# Designing a nanobody against an N-acetyltransferase domain-containing protein

The site on this N-acetyltransferase domain-containing protein posed a problem of mixed chemistry. Its largely helical surface set nonpolar side chains among charged and polar ones, so a binder had to cover the former without depriving the latter of hydrogen-bonding partners.

Target sequence: MIETKRLILRQWKESDFEPFIIMGLDQDVMQFFPNLLTPQESLNLIQKISSLIHEKSWGFWAVELKESHQFIGFIGLHSQPEQFDFSPCVEIGWRLAKEFWKQGYATEGAKAVLDYGFNILNLDKIVSFTATINTPSQAVMEKLGMQKFKNFEHPKVPLHHELRAHVLYEITNTYSSKS

Starting nanobody: QVQLVETGGGLVQPGGSLRLSCTASGFTVSSYFMNWVRQAPGKGLEWLSGIFRKGGKTYYADSVKGRFTISRDNAKNTLYLQMNSLQPDDTAVYFCAKLNVSYDSSGKVVGPSFYWGQGTQVTVSS

Predicted starting complex, target first:
Amino acid sequence: MIETKRLILRQWKESDFEPFIIMGLDQDVMQFFPNLLTPQESLNLIQKISSLIHEKSWGFWAVELKESHQFIGFIGLHSQPEQFDFSPCVEIGWRLAKEFWKQGYATEGAKAVLDYGFNILNLDKIVSFTATINTPSQAVMEKLGMQKFKNFEHPKVPLHHELRAHVLYEITNTYSSKS
Amino acid sequence: QVQLVETGGGLVQPGGSLRLSCTASGFTVSSYFMNWVRQAPGKGLEWLSGIFRKGGKTYYADSVKGRFTISRDNAKNTLYLQMNSLQPDDTAVYFCAKLNVSYDSSGKVVGPSFYWGQGTQVTVSS
């Protein structure tokens, strides 16, 4: 569990499932993914993510507002052992329901997640990647102090799809650069 | 024992209306996220609409927004789908669905899925 000024990042619970299913059906939330999620696909994803948090004590945490106790989406870390030429790596990612955008929640939560990754998990480097047309997420990566490292083509997005071109950002642990 | 029984399907002309009902037993519909889905011939399941247990907020797929209305009657333990402006592409078997969640002995969420009934056929044809 991670706590910020306004947010609690925690293990998934049953009350999160309905709002997350609706997020997977929202064309604006899913605009930078090739497809919407069916309700069953959203449940499968929750099962996978919650199992990883149970096993590792970290992952893509459910995000709850302290004030209202509302679920707003997820923010966290995910291990990528083999999928990309820059694997193995640990990625940071987020996805919030539309009504909670533009309030600084992604940056606030992601900053705390970076601190956790560097100081608790002792990671040397954390990455983030997204479609090149996803400028809102790139803006968050830049606010976090991440630097653009390279472009690549996502292997699971079909050729000629507008979402195939991706950009990779990274940030290194300042302690690991210490001499 | 959970049961869902869908009724109200049938043959209707293009532009027509139907009201589907889903009567539940073994649980209270207002306690769960309840949904309507359909399966057209040769296609997979398509999610149409859902109603949240808390506050009764409703959601719709773009393909049916403005034409279909989900509702419930808690006294009758029944979910409804009002379907207006029906077109041939709406021909399908329609199901209501209940979210199921299980937990193992360690408290981990296991196999969340939807449970649905046998469905009711809707055919839109001139």
């Amino acid at each position: 569990m991670i706590e910020t000024k306004r947010l609690i990042l925690r293990q998934w619970k049953e009350s999160d499932f309905e709002p997350f299913i609706i997020m997977g059906l929202d064309q604006d939330v899913m605009q930078f993914f090739p497809n919407l999620l069916t309700p069953q696909e959203s449940l499968n994803l929750i099962q996978k993510i919650s199992s990883l948090i149970h096993e590792k004590s970290w992952g893509f945490w459910a995000v709850e507002l302290k004030e209202s106790h509302q679920f707003i989406g997820f923010i966290g870390l995910h291990s990528q052992p083999e999928q990309f030429d820059f694997s193995p790596c640990v990625e940071i990612g987020w996805r919030l329901a539309k009504e909670f955008w533009k309030q600084g929640y992604a940056t606030e939560g992601a900053k705390a997640v970076l601190d956790y990754g560097f100081n608790i998990l002792n990671l040397d480097k954390i990455v983030s990647f997204t479609a090149t047309i996803n400028t809102p997420s790139q803006a968050v990566m830049e606010k976090l102090g991440m630097q653009k490292f390279k472009n690549f083509e996502h292997p699971k997005v079909p050729l000629h799809h507008e979402l195939r071109a991706h950009v990779l950002y990274e940030i290194t642990n300042t302690y690991s650069s210490k001499s | 024992q959970v049961q869902l029984v869908e009724t109200g399907g049938g043959l209707v002309q293009p532009g027509g209306s139907l009201r589907l009902s889903c009567t539940a037993s073994g649980f209270t519909v207002s306690s769960y996220f309840m949904n309507w889905v359909r399966q057209a011939p040769g296609k997979g399941l398509e999610w149409l609409s859902g109603i949240f247990r808390k506050g009764g907020k409703t959601y719709y797929a773009d393909s049916v927004k403005g034409r279909f209305t989900i509702s419930r009657d808690n006294a009758k333990n029944t979910l409804y789908l009002q379907m207006n402006s029906l077109q041939p592409d709406d021909t399908a078997v329609y199901f209501c669905a209940k979210l199921n969640v299980s937990y193992d002995s360690s408290g981990k969420v296991v196999g969340p899925s939807f449970y649905w009934g046998q469905g009711t056929q809707v055919t839109v044809s001139s």

All structures and binding changes here were computed, and none was measured in the lab. Numbering runs sequentially along each chain, not by an antibody scheme. A script made each variant by editing the binding loops (CDRs) of the working design, the best nanobody so far. The starting nanobody could not be placed reliably on the target.

## Phenylalanine 33 to asparagine, lysine 108 to arginine

This variant behaved as a compromised binder in the prediction. CDR1 traded an aromatic ring for a small amide, while CDR3 kept its positive charge. Neither design had a dependable pose, so contacts could not explain the loss.

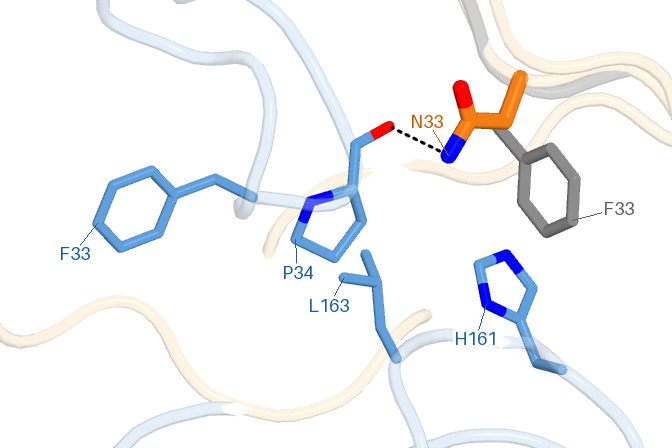
Binder phenylalanine 33 (gray) to asparagine (orange), with target Phe33, Pro34, His161 and Leu163 (blue) and the old binder laid onto the new pose. The close-ups each come from a single predicted structure, whose polar contacts are dashed; the text counts only contacts that most of the models share.

## Phenylalanine 33 to arginine, arginine 53 to histidine

All told, this variant was predicted to bind more weakly than the working design. It effectively moved a positive charge from CDR2 to CDR1 at the expense of the phenyl ring, and its placement remained uncertain.

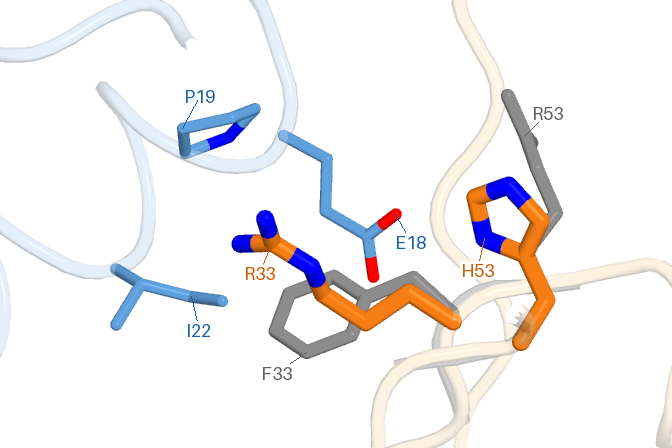
Phenylalanine 33 to arginine and arginine 53 to histidine, with target Glu18, Pro19 and Ile22 and the old binder superimposed.

## Valine 101 to threonine, valine 110 to isoleucine

Applied to this binder, these edits were predicted to be detrimental. Both were modest CDR3 changes, one replacing a methyl with a hydroxyl and the other adding a carbon. No trustworthy contacts showed which mattered.

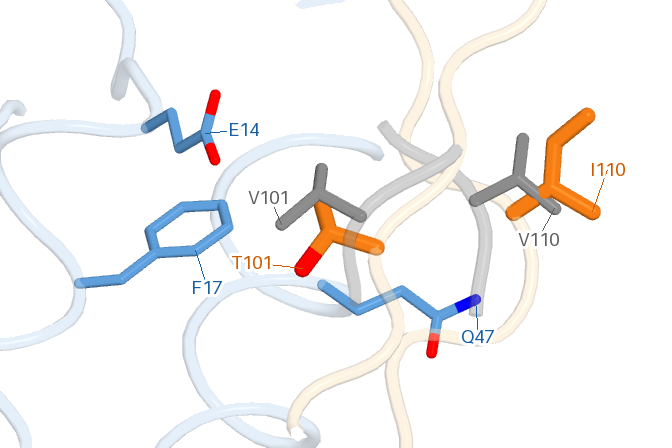
Valine 101 to threonine and valine 110 to isoleucine, with target Glu14, Phe17 and Gln47.

## Valine 101 to phenylalanine, phenylalanine 114 to methionine

Predicted affinity after these edits stood below that of the working design. Both CDR3 positions stayed nonpolar, which hinted that size or shape mattered, although the pose was too doubtful to confirm it.

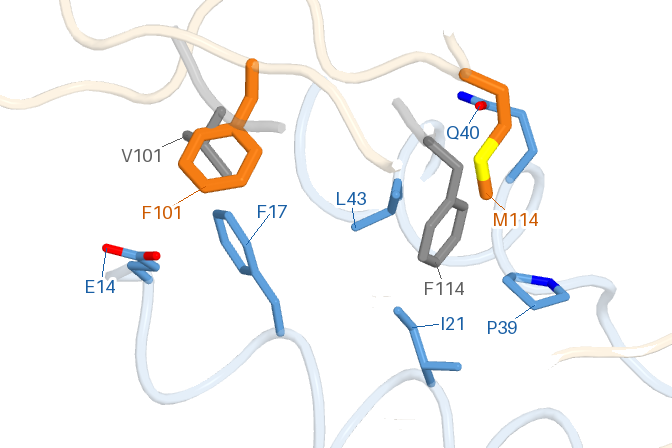
Valine 101 to phenylalanine and phenylalanine 114 to methionine, with target Glu14, Phe17, Ile21, Pro39, Gln40 and Leu43.

## Phenylalanine 33 to isoleucine, serine 113 to tyrosine

As modelled, this variant behaved as a poorer binder. CDR1 kept a hydrophobic side chain but lost its ring, and CDR3 gained a bulky phenol. No clear binding arrangement emerged.

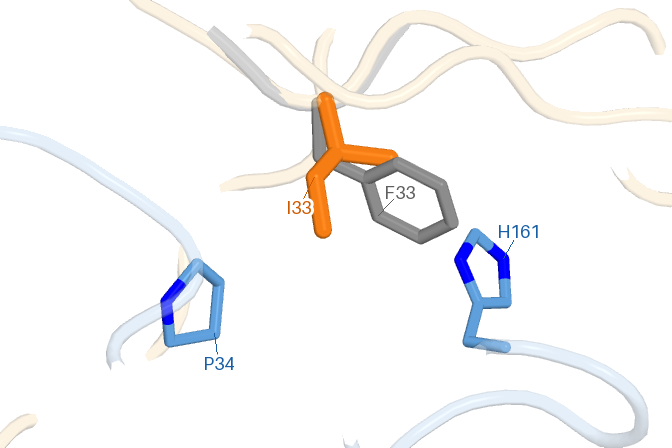
Phenylalanine 33 to isoleucine, with target Pro34 and His161 and the old binder superimposed.

## Phenylalanine 33 to glutamine, tyrosine 103 to asparagine

Overall, this variant was expected to bind more weakly. Aromatic side chains in CDR1 and CDR3 became amides, which offer less nonpolar surface to bury, but the structure was too uncertain to establish a cause.

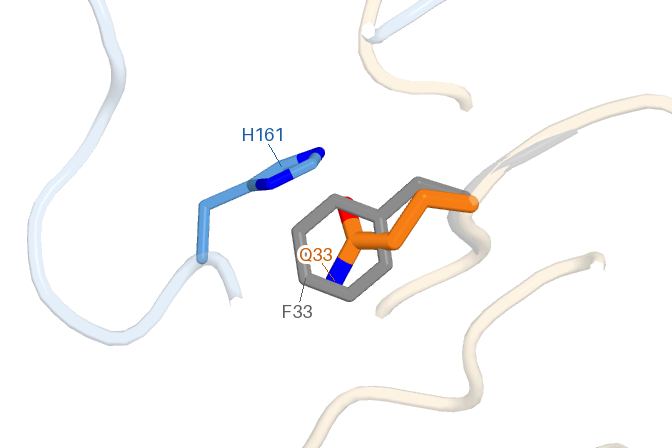
Phenylalanine 33 to glutamine, with target His161 and the old binder superimposed.

## Phenylalanine 33 to isoleucine, leucine 99 to phenylalanine

These edits were predicted to harm binding. Removing a ring from CDR1 and adding one to CDR3 left overall hydrophobicity nearly unchanged, and the nanobody's position stayed unresolved.

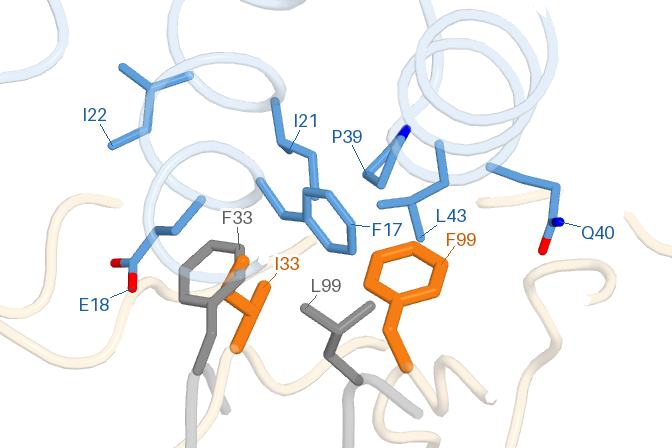
Phenylalanine 33 to isoleucine and leucine 99 to phenylalanine, with target residues including Phe17, Glu18, Ile21, Pro39 and Leu43.

## Valine 101 to serine, serine 106 to glutamate

Computed affinity after these edits fell below that of the working design. CDR3 became more polar and more negative, with no credible pose to connect either change to the result.

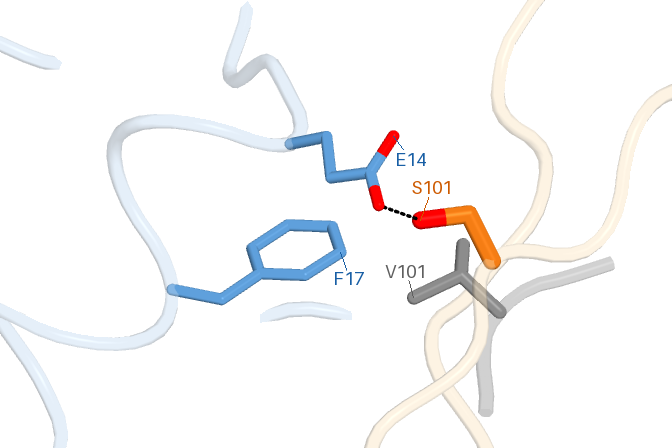
Valine 101 to serine, with target Glu14 and Phe17.

## Leucine 99 to lysine, proline 112 to leucine

This variant was modelled as a compromised binder. CDR3 gained a charge and lost proline's backbone constraint. Either could be costly, but there were no reliable contacts to consult.

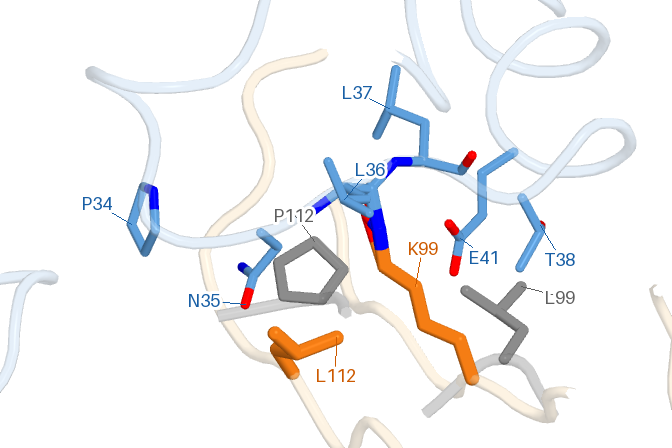
Leucine 99 to lysine and proline 112 to leucine, with target Pro34 through Thr38 and Glu41 and the old binder superimposed.

## Tyrosine 103 to serine, lysine 108 to tyrosine

On balance, this variant was predicted to hold the target more weakly. CDR3 lost a positive charge and had its phenol relocated, again without a settled pose. The starting sequence remained the working design.

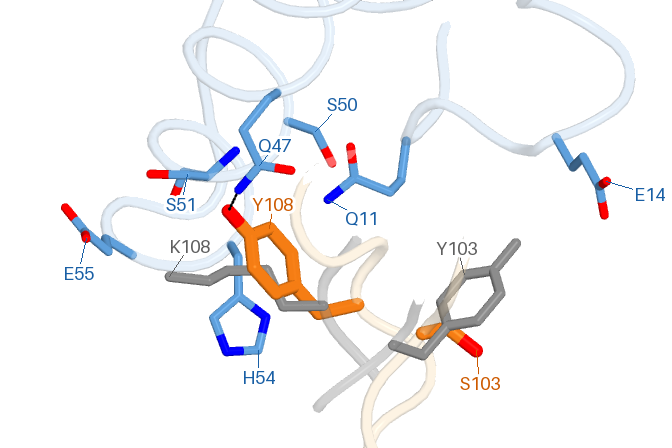
Tyrosine 103 to serine and lysine 108 to tyrosine, with target residues including Gln11, Glu14, Gln47, Ser50 and His54.

## Tyrosine 103 to tryptophan, proline 112 to arginine

In this binder, the pair was predicted to be detrimental. Both CDR3 side chains grew and one acquired a charge, but an uncertain placement left the decline unexplained.

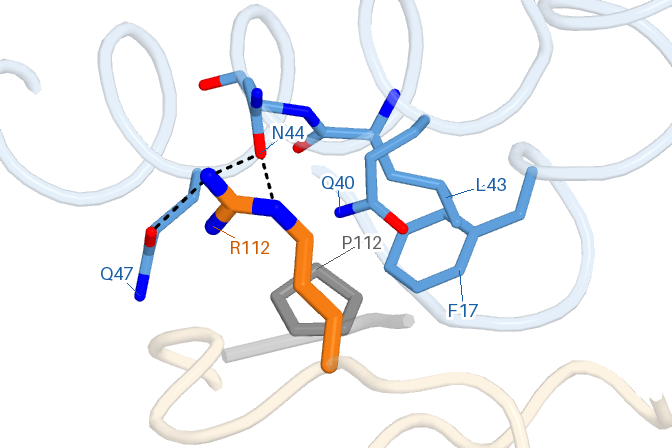
Proline 112 to arginine, with target Phe17, Gln40, Leu43, Asn44 and Gln47.

## Serine 106 to arginine, valine 110 to threonine

Predicted affinity after these edits stood above that of the working design, and both were carried forward. Where no contacts could be trusted before, CDR3 now had a defined position. Binder Thr110 made a backbone hydrogen bond to target Gln47, and binder Arg106 grazed target His54. These contacts may have helped align the loop along the helical surface, but neither edit was tested alone.

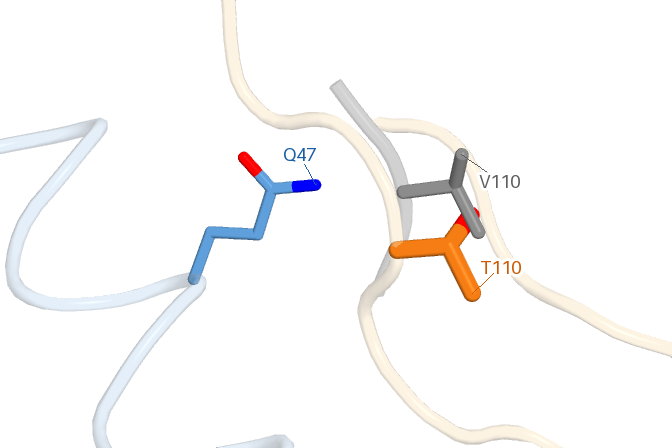
Valine 110 to threonine, with target Gln47.

## Lysine 108 to glutamate, serine 113 to leucine

This variant behaved as a severely compromised binder in the prediction and was dropped. In the working design's CDR3, Lys108 had rested against target His54, while Ser113 had only brushed target Gln40 and Leu43. After the edits, the defined pose was lost. Glutamate shortened the side chain and reversed its charge, possibly disturbing the histidine contact, and leucine may have needed more room than serine.

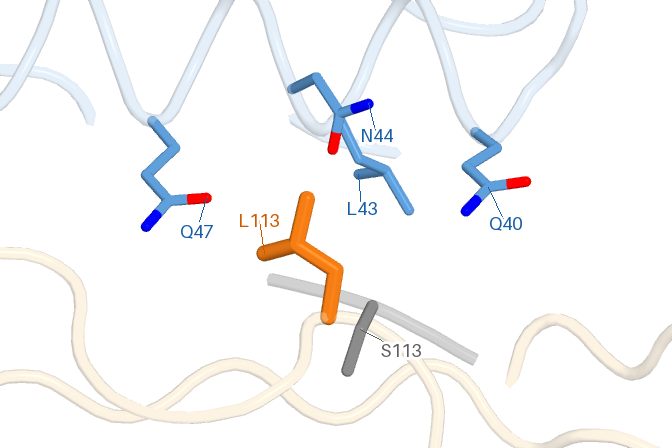
Serine 113 to leucine, with target Gln40, Leu43, Asn44 and Gln47.

## Glycine 111 to glutamate, proline 112 to valine

All told, this variant was predicted to bind far more weakly, and the working design was retained. Binder Pro112 had nestled against target Phe17, Leu43 and Gln47, with its CDR3 neighbour Gly111 just reaching Gln47. The variant could no longer be placed with confidence. Proline plausibly supplied both a nonpolar contact and a fixed loop shape, although the added charge could also have caused the loss.

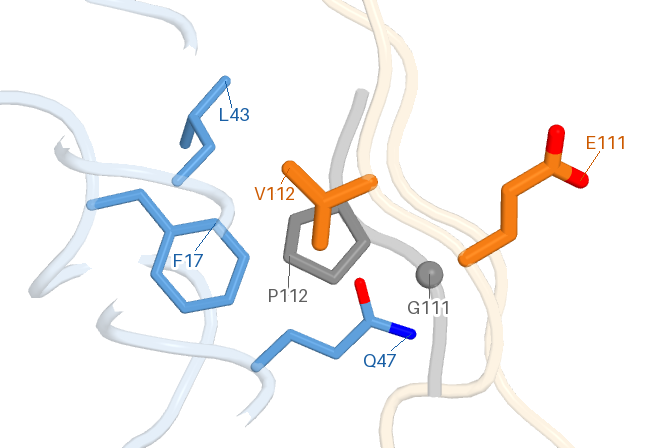
Glycine 111 to glutamate and proline 112 to valine, with target Phe17, Leu43 and Gln47.

## Arginine 53 to serine, threonine 110 to valine

Applied to the working design, these edits were predicted to be beneficial, and both were kept. In CDR2, Arg53 had lain against target Glu18 and formed a salt bridge with it. Ser53 instead engaged that glutamate through backbone and side-chain hydrogen bonding. A short hydroxyl side chain can hold a carboxylate with less loss of flexibility than arginine, which may have helped.

In CDR3, restoring the original valine exchanged the backbone hydrogen bond to target Gln47 for a glancing contact. Threonine was therefore unnecessary for a defined pose in this background, though the gain could not be assigned to either edit.

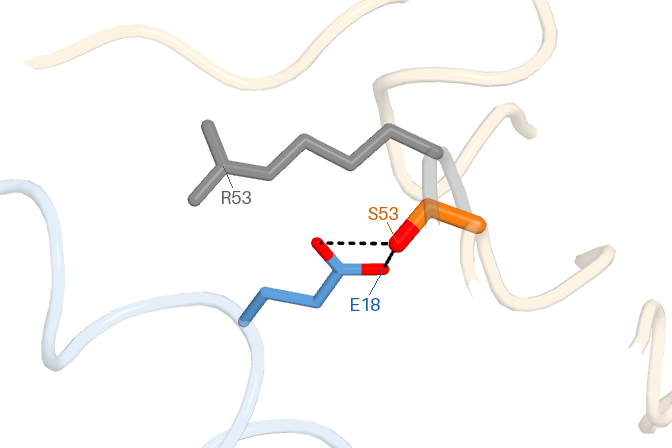
Arginine 53 to serine, with target Glu18.

## Aspartate 104 to serine, glycine 111 to asparagine

Modelled affinity after these CDR3 edits rose above that of the working design, and both were adopted. Their own contacts did not explain it. Binder position 104 made no consistent target contact before or after, and Asn111 skimmed target Gln47 as glycine had.

New contacts appeared elsewhere. Binder Leu99 met target Phe17, binder Ser105 settled against target His54, and binder Lys108 gained a backbone hydrogen bond to target Gln11. Removing a charge or restricting a flexible glycine position may have reseated the loop.

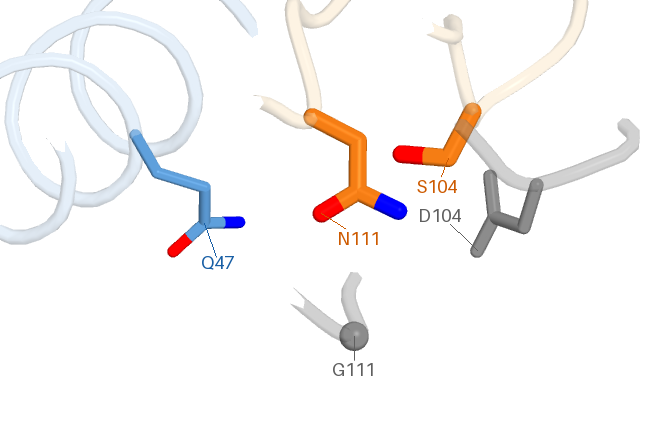
Aspartate 104 to serine and glycine 111 to asparagine, with target Gln47 and the old binder superimposed.

## The resulting design and the target's preferences

The best design overall carried arginine 53 to serine, aspartate 104 to serine, serine 106 to arginine and glycine 111 to asparagine. It was predicted to bind far better than the start, with a confidently modelled interface.

Final nanobody: QVQLVETGGGLVQPGGSLRLSCTASGFTVSSYFMNWVRQAPGKGLEWLSGIFSKGGKTYYADSVKGRFTISRDNAKNTLYLQMNSLQPDDTAVYFCAKLNVSYSSRGKVVNPSFYWGQGTQVTVSS

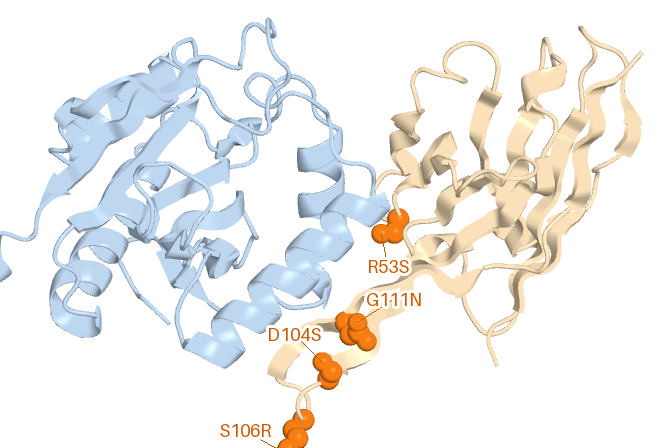
The final complex, with the target pale blue, the binder pale orange and side chains that differ from the start as orange spheres.

The predictions favored a nonpolar core on the binder. Phe33, Phe52, Tyr59 and framework Trp47 together covered target Ile21, Ile22, Leu25 and Pro39. In CDR3, Leu99, Val101, Val110 and Pro112 gathered around target Phe17, while Phe114 lay against target Pro39, Gln40 and Leu43.

Around that core, they favored a small hydrogen-bond donor at binder position 53, facing target Glu18. Binder Ser105, Lys108 and Val109 contacted target His54, and backbone hydrogen bonds linked binder Lys108 and Val110 to target Gln11 and Ser50, respectively. Neutral polar residues at binder positions 104 and 111 were favored as a pair, probably for indirect reasons.

Because edits came in pairs, cautions about single positions remained inferences. Every variant that replaced binder Phe33, Leu99, Val101, Tyr103, Lys108, Pro112, Ser113 or Phe114 lost predicted affinity. Above all, the predictions favored preserving the aromatic and aliphatic core with its proline, keeping position 113 small, and avoiding glutamate at binder positions 108 and 111.